# Reshaping a minibinder for a resolvase HTH domain-containing protein

The binder covers a largely helical surface of its target, a resolvase HTH domain-containing protein from Bacteroidota, where hydrophobic and aromatic side chains lie among charged ones. The starting design is a minibinder of 63 residues in three helices.

Target sequence: MDFKKIHIGSLIQKRVAESGIEISRICNFMKCSEEEINGIYRSEAIGTNELLKWSKLLEYDFFRIYTQHMILYSPPSSQKKDSKKKTELPLFRKNIYSREMIDFIRELISTGAKTKAEVIKRYGIPKTTLYKWLSKHENT

Starting binder: GEAERRRLFEAAYREAQQDEDLWDKFLDAAEAEGGDMSPERFTEGELQLILDFFRYIRRKRAQ

Backbone model:
């Protein structure tokens, strides 16, 4: 599905049909009449706060549909990186190392596929961070 | 440098396109970097790790 082709109302309608949820429950949760709900099904776009309500009601993350259209080759930020050095928006924690990635690194070392020095050099992991992971293998 | 990061980024993206689960993991990593999906937000080492990890998962699943 192309980014230009996202018709959110039709996707919501499809999820409603899949879930088998009763219209009365939808109307009560959304504080909308059945006619207003049918109007939403025909809408190409809705507000983000409404999308959040639909995501909660239908137990489906509709925001993922949009985020997966963000192309990773990313437009040339021919704009300077300086425009991104400071932000007043919420900052997320920088911790990209999932439990699975840490376990992968631990396996590389335990099987002898890579030495600790090779892991540090290849992945740019600080020595203290790597040794912390190796000492905490029991605690998750 | 910048060229190497872009190369690693594109390689990780191609791996993620092959598998919906890897795509979700890639998006989670991008969110950890503050939601910016630009290759400039990742270090070379981070991208190398992501790529090696994705290849490891695919290889393991092929067995």
């Amino acid at each position: 599905m192309d980014f230009k082709k996202i018709h959110i109302g039709s996707l919501i309608q499809k999820r409603v049909a899949e879930s088998g949820i009763e219209i009365s429950r939808i109307c009560n949760f959304m504080k909308c009449s059945e006619e207003e709900i049918n109007g939403i099904y025909r809408s190409e776009a809705i507000g983000t706060n409404e999308l959040l309500k639909w995501s909660k009601l239908l137990e489906y993350d509709f925001f993922r549909i949009y985020t997966q259209h963000m192309i990773l080759y990313s437009p040339p930020s021919s704009q300077k990186k300086d425009s991104k050095k400071k932000t007043e928006l919420p900052l997320f924690r920088k911790n990209i190392y999932s439990r699975e990635m840490i376990d992968f690194i631990r396996e590389l070392i335990s099987t002898g596929a890579k030495t600790k020095a090779e892991v540090i050099k290849r992945y740019g992991i600080p020595k203290t961070t790597l040794y912390k992971w190796l000492s905490k293998h029991e605690n998750t | 440098g910048e060229a190497e990061r872009r190369r690693l980024f594109e390689a990780a993206y191609r791996e993620a396109q092959q598998d919906e689960d890897l795509w979700d993991k890639f998006l989670d990593a991008a969110e950890a970097e503050g939601g910016d999906m630009s290759p400039e937000r990742f270090t070379e080492g981070e991208l190398q790790l992501i790529l090696d990890f994705f290849r490891y998962i695919r290889r393991k699943r092929a067995q």

All structures and outcomes here are computed rather than measured, with each effect based on how a modelled interface is rated. Each variant is compared with the parent, the best design so far. Swaps are always in the binder, and the target's residues are marked as such.

## 1. E31Q+F53Y

What follows from neutralizing a helix 2 glutamate and adding a hydroxyl to a helix 3 ring?

Prediction: Binding is expected to stay about the same. Y53 lies against target E100, M101 and F104, as F53 does. Q31 gives up the salt bridge to target R64 and only grazes target F92. The binder shifts, also losing the bridge from D28 to target R64, which suggests that these charge pairs are dispensable.

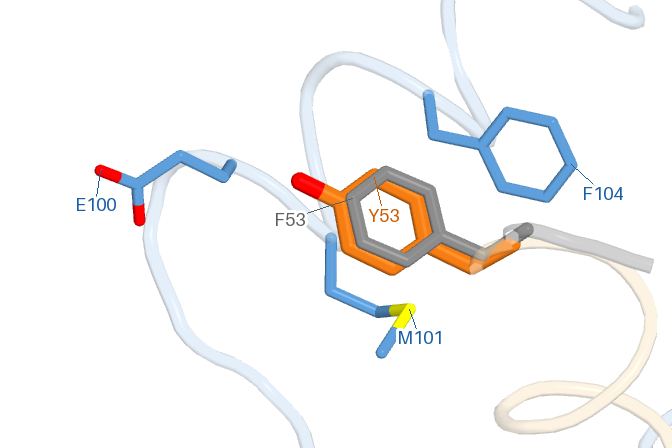
F53Y beside target E100, M101 and F104, with the old side chain gray, the new one orange and target residues blue. Dashes in these pictures mark polar contacts in a single prediction; the discussion ignores those that don't recur across predictions.

## 2. K25R+L49D

How does the binder fare with arginine for lysine in helix 2 and aspartate for leucine in helix 3?

Prediction: It is predicted to bind far more weakly, and cannot be placed reliably. In the parent, K25 pairs with target E100, while L49 nestles among target Y97, F104, I105 and Y123. Burying a charge in that hydrophobic pocket is the likelier cause, although neither swap is tested alone.

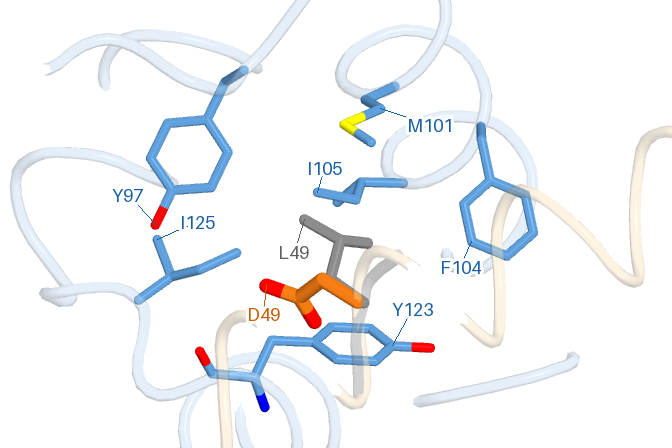
L49D laid onto the parent's pose, among target Y97, M101, F104, I105 and Y123.

## 3. L27N+E46V

What if a helix 2 leucine turns polar while a helix 3 glutamate turns hydrophobic?

Prediction: The variant underperforms severely in silico, with no trustworthy pose. The parent's L27 rests against target R64 and Q68, and its E46 bridges to target K94 while touching target I96. Asparagine offers less nonpolar surface and valine cannot form a salt bridge, so either swap could be responsible.

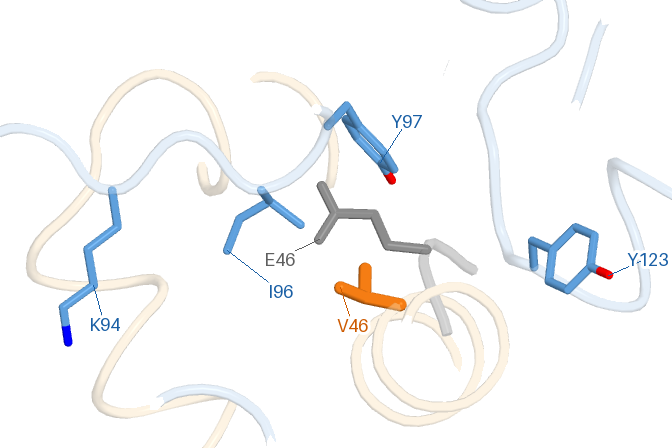
E46V with target K94, I96, Y97 and Y123.

## 4. Q48R

Does a positive charge at this helix 3 position matter?

Prediction: Computed binding is essentially unchanged. Like glutamine, R48 lies along target R122 and Y123. It adds a hydrogen bond to the backbone of target R122 but brings like charges together, and these effects may cancel.

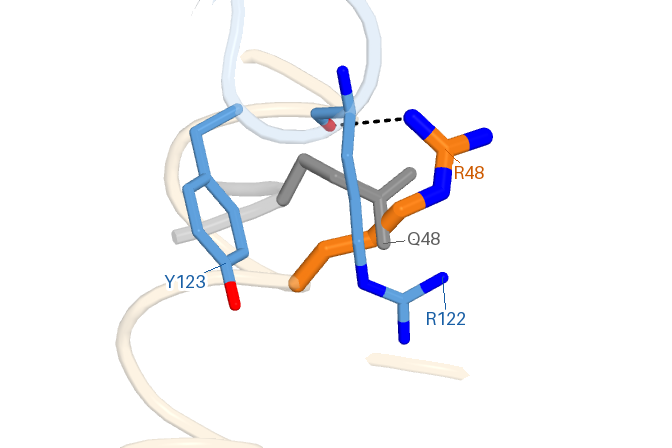
Q48R next to target R122 and Y123.

## 5. D36P

What does proline do in the loop between helices 2 and 3?

Prediction: The variant is expected to match the parent. D36 has no lasting contact, and P36 only brushes target M70. In the shifted pose, binder R41 and F42 reach target K94 and I96, while W23, L27 and A32 lose contacts, apparently an even trade.

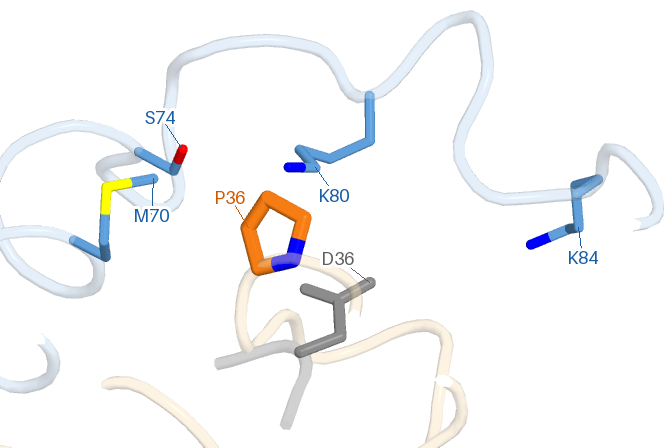
D36P with target M70, S74, K80 and K84.

## 6. D28E+G34R

What comes of lengthening a helix 2 acid and replacing a loop glycine with arginine?

Prediction: Modelled binding holds level. E28 loses the salt bridge that aspartate makes with target R64, and R34 merely skims target L91 and F92, little more than glycine does. The pose shifts, and a new hydrogen bond from binder E40 to target S77 may offset any loss.

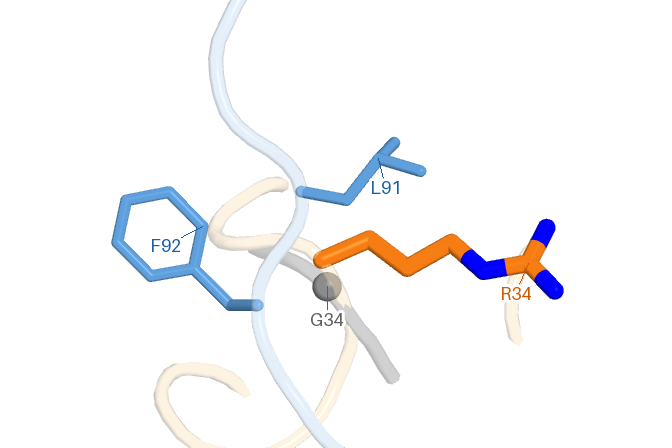
G34R near target L91 and F92.

## 7. K25R+Y56L

How does arginine at position 25 combine with leucine in place of a helix 3 tyrosine?

Prediction: The pair is predicted to diminish binding sharply, leaving no dependable pose. The parent's Y56 leans on target F104 and E107 and hydrogen-bonds to the latter. Leucine lacks both ring and hydroxyl, a plausible cause. However, K25R also appears in variant 2 and could contribute to both losses.

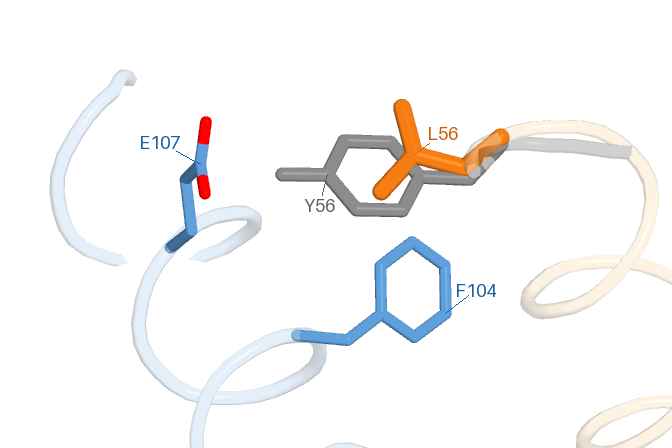
Y56L laid onto the parent's pose, beside target F104 and E107.

## 8. A12V+I50L

What happens when a helix 1 alanine grows to valine and a helix 3 isoleucine becomes leucine?

Prediction: This variant is predicted to bind more tightly, and it becomes the parent. I50 scarcely reaches target M101, whereas L50 settles against target I96 and M101. Position 12 makes no stable contact either way. Leucine branches farther from the backbone and may fit this patch better, though a contribution from V12 cannot be excluded. The binder also shifts, releasing Y13 and W23 from target L72 and L27 from target R64.

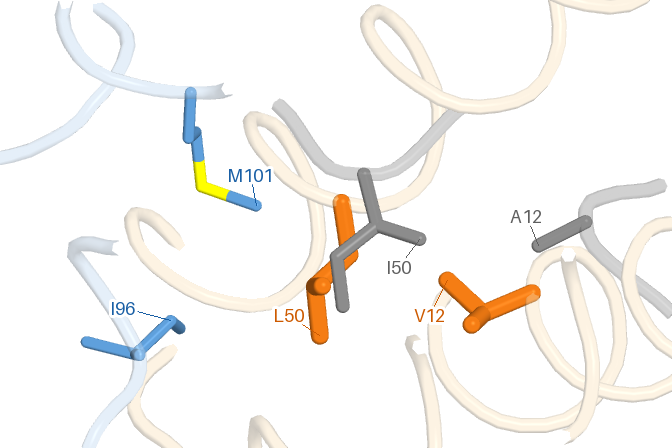
A12V+I50L with target I96 and M101.

## 9. A29L+E31R

How does helix 2 respond to a larger hydrophobic residue and a charge reversal?

Prediction: The variant performs on a par with the parent in silico. L29 contacts target I96, as alanine already does. E31 only skirts the target loop from F92 to N95, while R31 forms a salt bridge with target D61. It also nears target R64, whose repulsion may cancel the benefit.

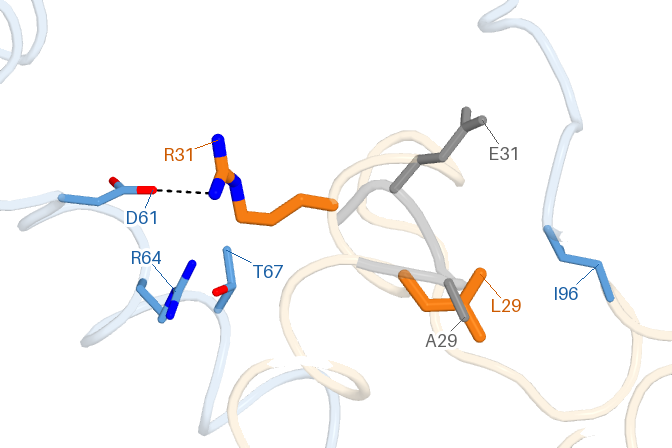
A29L+E31R with target D61, R64, T67 and I96, the parent laid onto the new pose.

## 10. D52S

What is the effect of trading a helix 3 aspartate for serine?

Prediction: The result is expected to be a much weaker binder. D52 forms a salt bridge with target R122, sits against target F104 and Y123, and hydrogen-bonds to that tyrosine. Serine keeps the hydrogen bond and the F104 contact, but loses the bridge and the tyrosine packing as the pose shifts. This lone swap points to the carboxylate as an anchor.

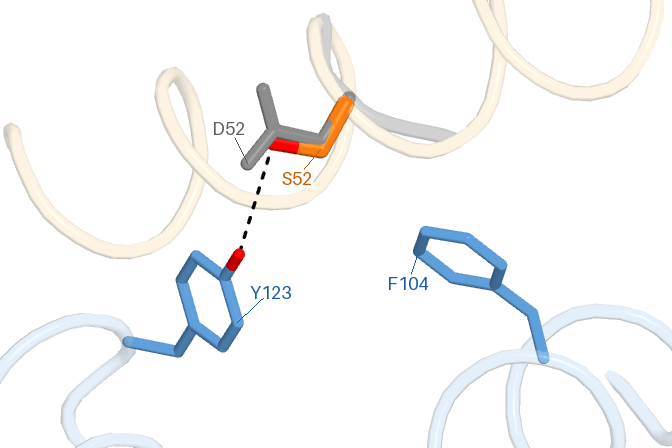
D52S with target F104 and Y123, the parent laid onto the new pose.

## 11. R6K+A30P

What follows from lysine for arginine in helix 1 and proline for alanine in helix 2?

Prediction: The swaps are predicted to diminish binding. R6 has only a glancing contact with target Q79, which K6 lacks, and position 30 has no steady contact in either form. The contacts explain little, but proline may distort helix 2, since it cannot donate a backbone hydrogen bond.

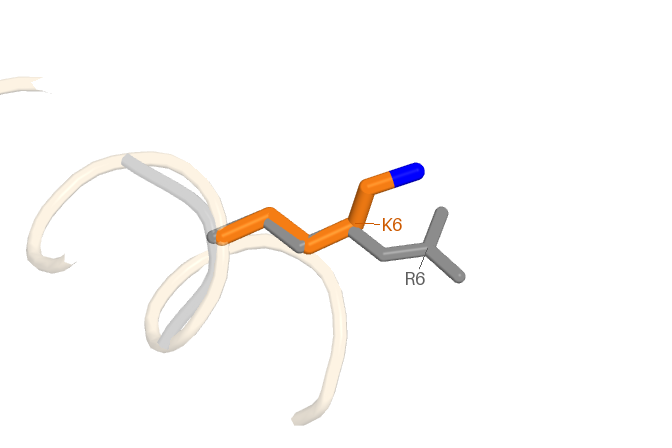
R6K with the parent laid onto the new pose and no target residue near enough to draw.

## 12. Q17E+D24S

What if helix 1 gains an acid and helix 2 loses one?

Prediction: No real change in binding is expected. Position 17 stays clear of the target, and S24 gives up the salt bridge from D24 to target R64. Binder Y13 regains target L72, and L27 regains target R64 and Q68. Contacts in this region again seem interchangeable.

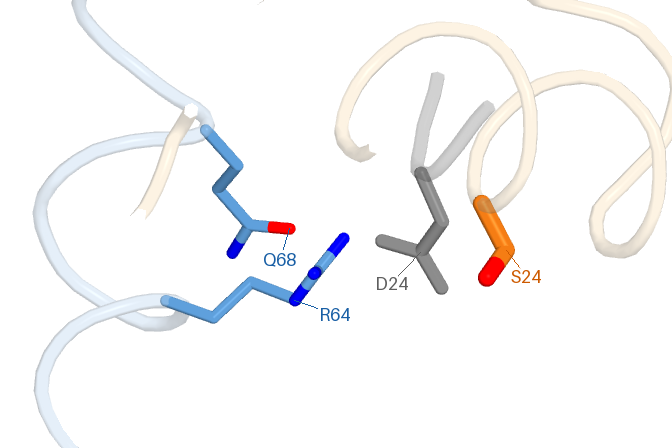
D24S near target R64 and Q68.

## 13. E33A

How does trimming a glutamate to alanine at the end of helix 2 play out?

Prediction: The swap is predicted to boost binding, and it is carried forward in the new parent. E33 has no steady partner, and A33 just grazes target R93 and I96 in a shifted pose. So light a contact hardly explains the gain. Removing a charge near hydrophobic target I96 may help, as may alanine's preference for helices.

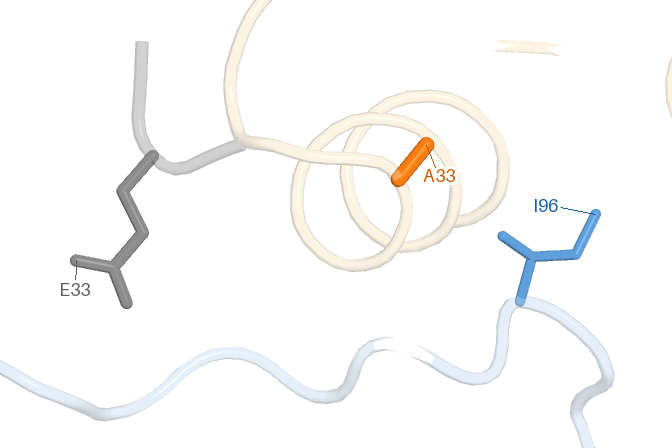
E33A near target I96, the parent laid onto the new pose.

## 14. A29I

What does a branched hydrophobic side chain do at this helix 2 position?

Prediction: Predicted binding remains about level. A29 makes only faint contact with target I96, whereas I29 meets target M101, and the shifted binder brings L27 against target I71. As in variant 9, extra bulk here brings no evident advantage.

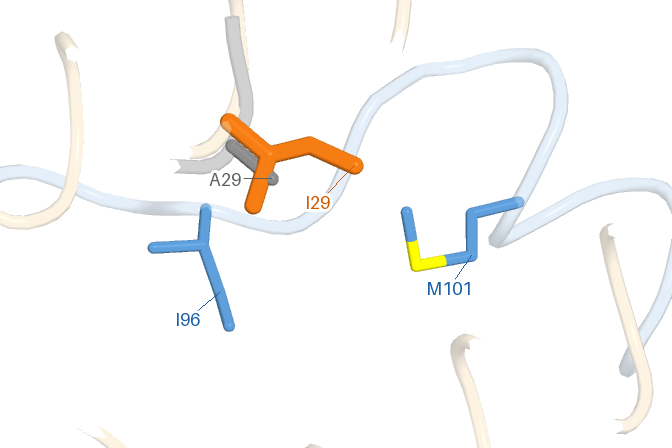
A29I with target I96 and M101, the parent laid onto the new pose.

## 15. A29P

What does proline do at the same position?

Prediction: The variant underperforms in silico. P29 brushes target I96 much as alanine does, though the pose moves. Since leucine and isoleucine are tolerated here, strain in the helix backbone is a likelier explanation than size.

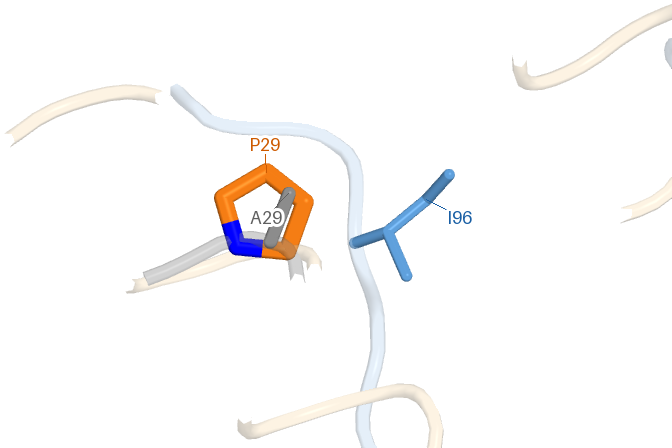
A29P near target I96, the parent laid onto the new pose.

## 16. Q48R

How does this helix 3 swap fare in the current parent?

Prediction: Once more, binding is expected to be about the same. R48 keeps glutamine's contacts with target R122 and Y123 and again sits near a like charge, this time without the backbone hydrogen bond. Either long side chain seems able to supply the packing.

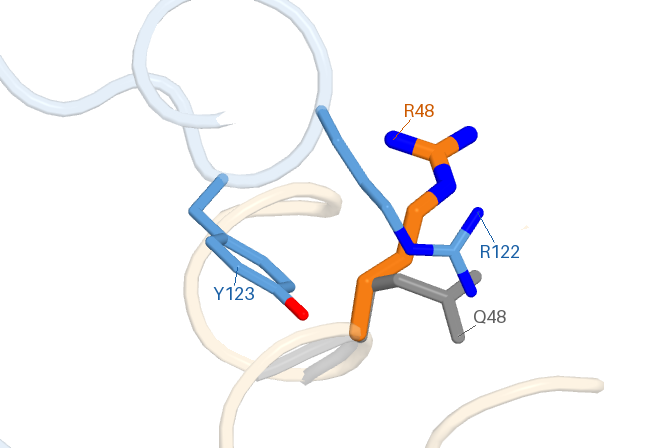
Q48R with target R122 and Y123, the parent laid onto the new pose.

## 17. K25F+E31R

What happens when helix 2 exchanges lysine for phenylalanine and glutamate for arginine?

Prediction: This design is predicted to bind more weakly. F25 rests against target S98 and M101 but forfeits lysine's salt bridge to target E100. R31 loses only a marginal contact with target F92. Because E31R is tolerated in variant 9, albeit in another context, the missing bridge is the likelier cause.

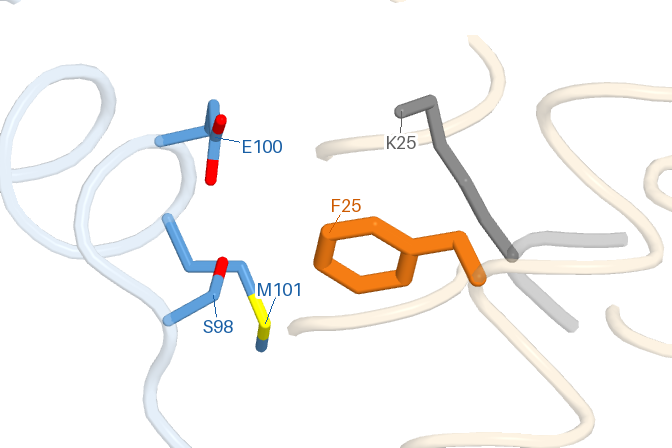
K25F with target S98, E100 and M101.

## 18. K25A+E31I

What about alanine and isoleucine at those same positions?

Prediction: A weaker binder is expected. The pose shifts, and neither new side chain holds a contact with the target. The bridge from K25 to target E100 is again absent, which supports its importance, although E31I may share responsibility.

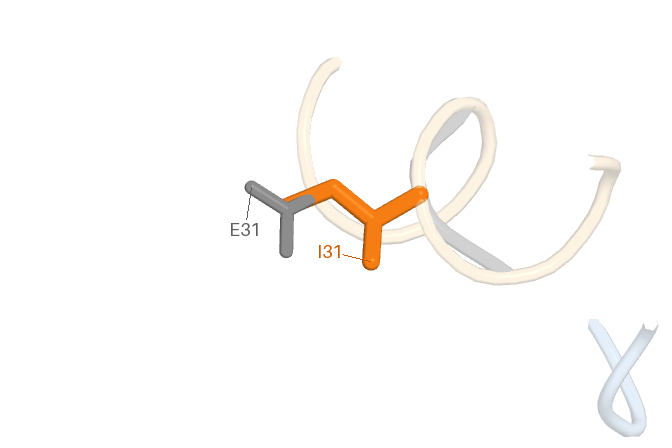
E31I with the parent laid onto the new pose and no target residue near enough to draw.

## What the target wants from a binder

The best design is variant 13, which carries A12V+E33A+I50L and is predicted to bind far more tightly than the starting design.

Final binder: GEAERRRLFEAVYREAQQDEDLWDKFLDAAEAAGGDMSPERFTEGELQLLLDFFRYIRRKRAQ

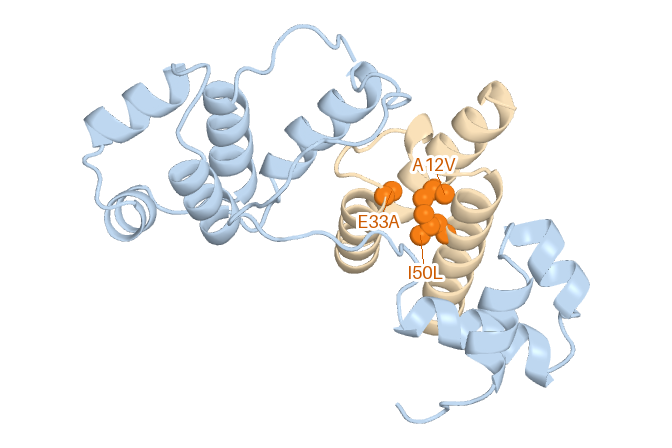
The whole final complex, with the target pale blue, the binder pale orange and the side chains of A12V+E33A+I50L as orange spheres.

Helix 3 carries most of this confidently modelled interface. The predictions favor a hydrophobic center, with L49 among target Y97, M101, F104, I105 and Y123, leucine at position 50 against target M101, and an aromatic ring at position 53 over target M101 and F104.

Around that center, they favor matched polar partners. The clearest case is D52 opposite target R122 and Y123. Paired swaps also suggest keeping K25 for target E100, Y56 for target F104 and E107, and E46 beside target I96. Position 48 accepts glutamine or arginine, and alanine is preferred to glutamate at position 33.

Individual salt bridges to target R64 appear optional, as does added bulk at position 29. The predictions argue against a charge at position 49, proline within helix 2, and removing the charges at positions 25 and 52.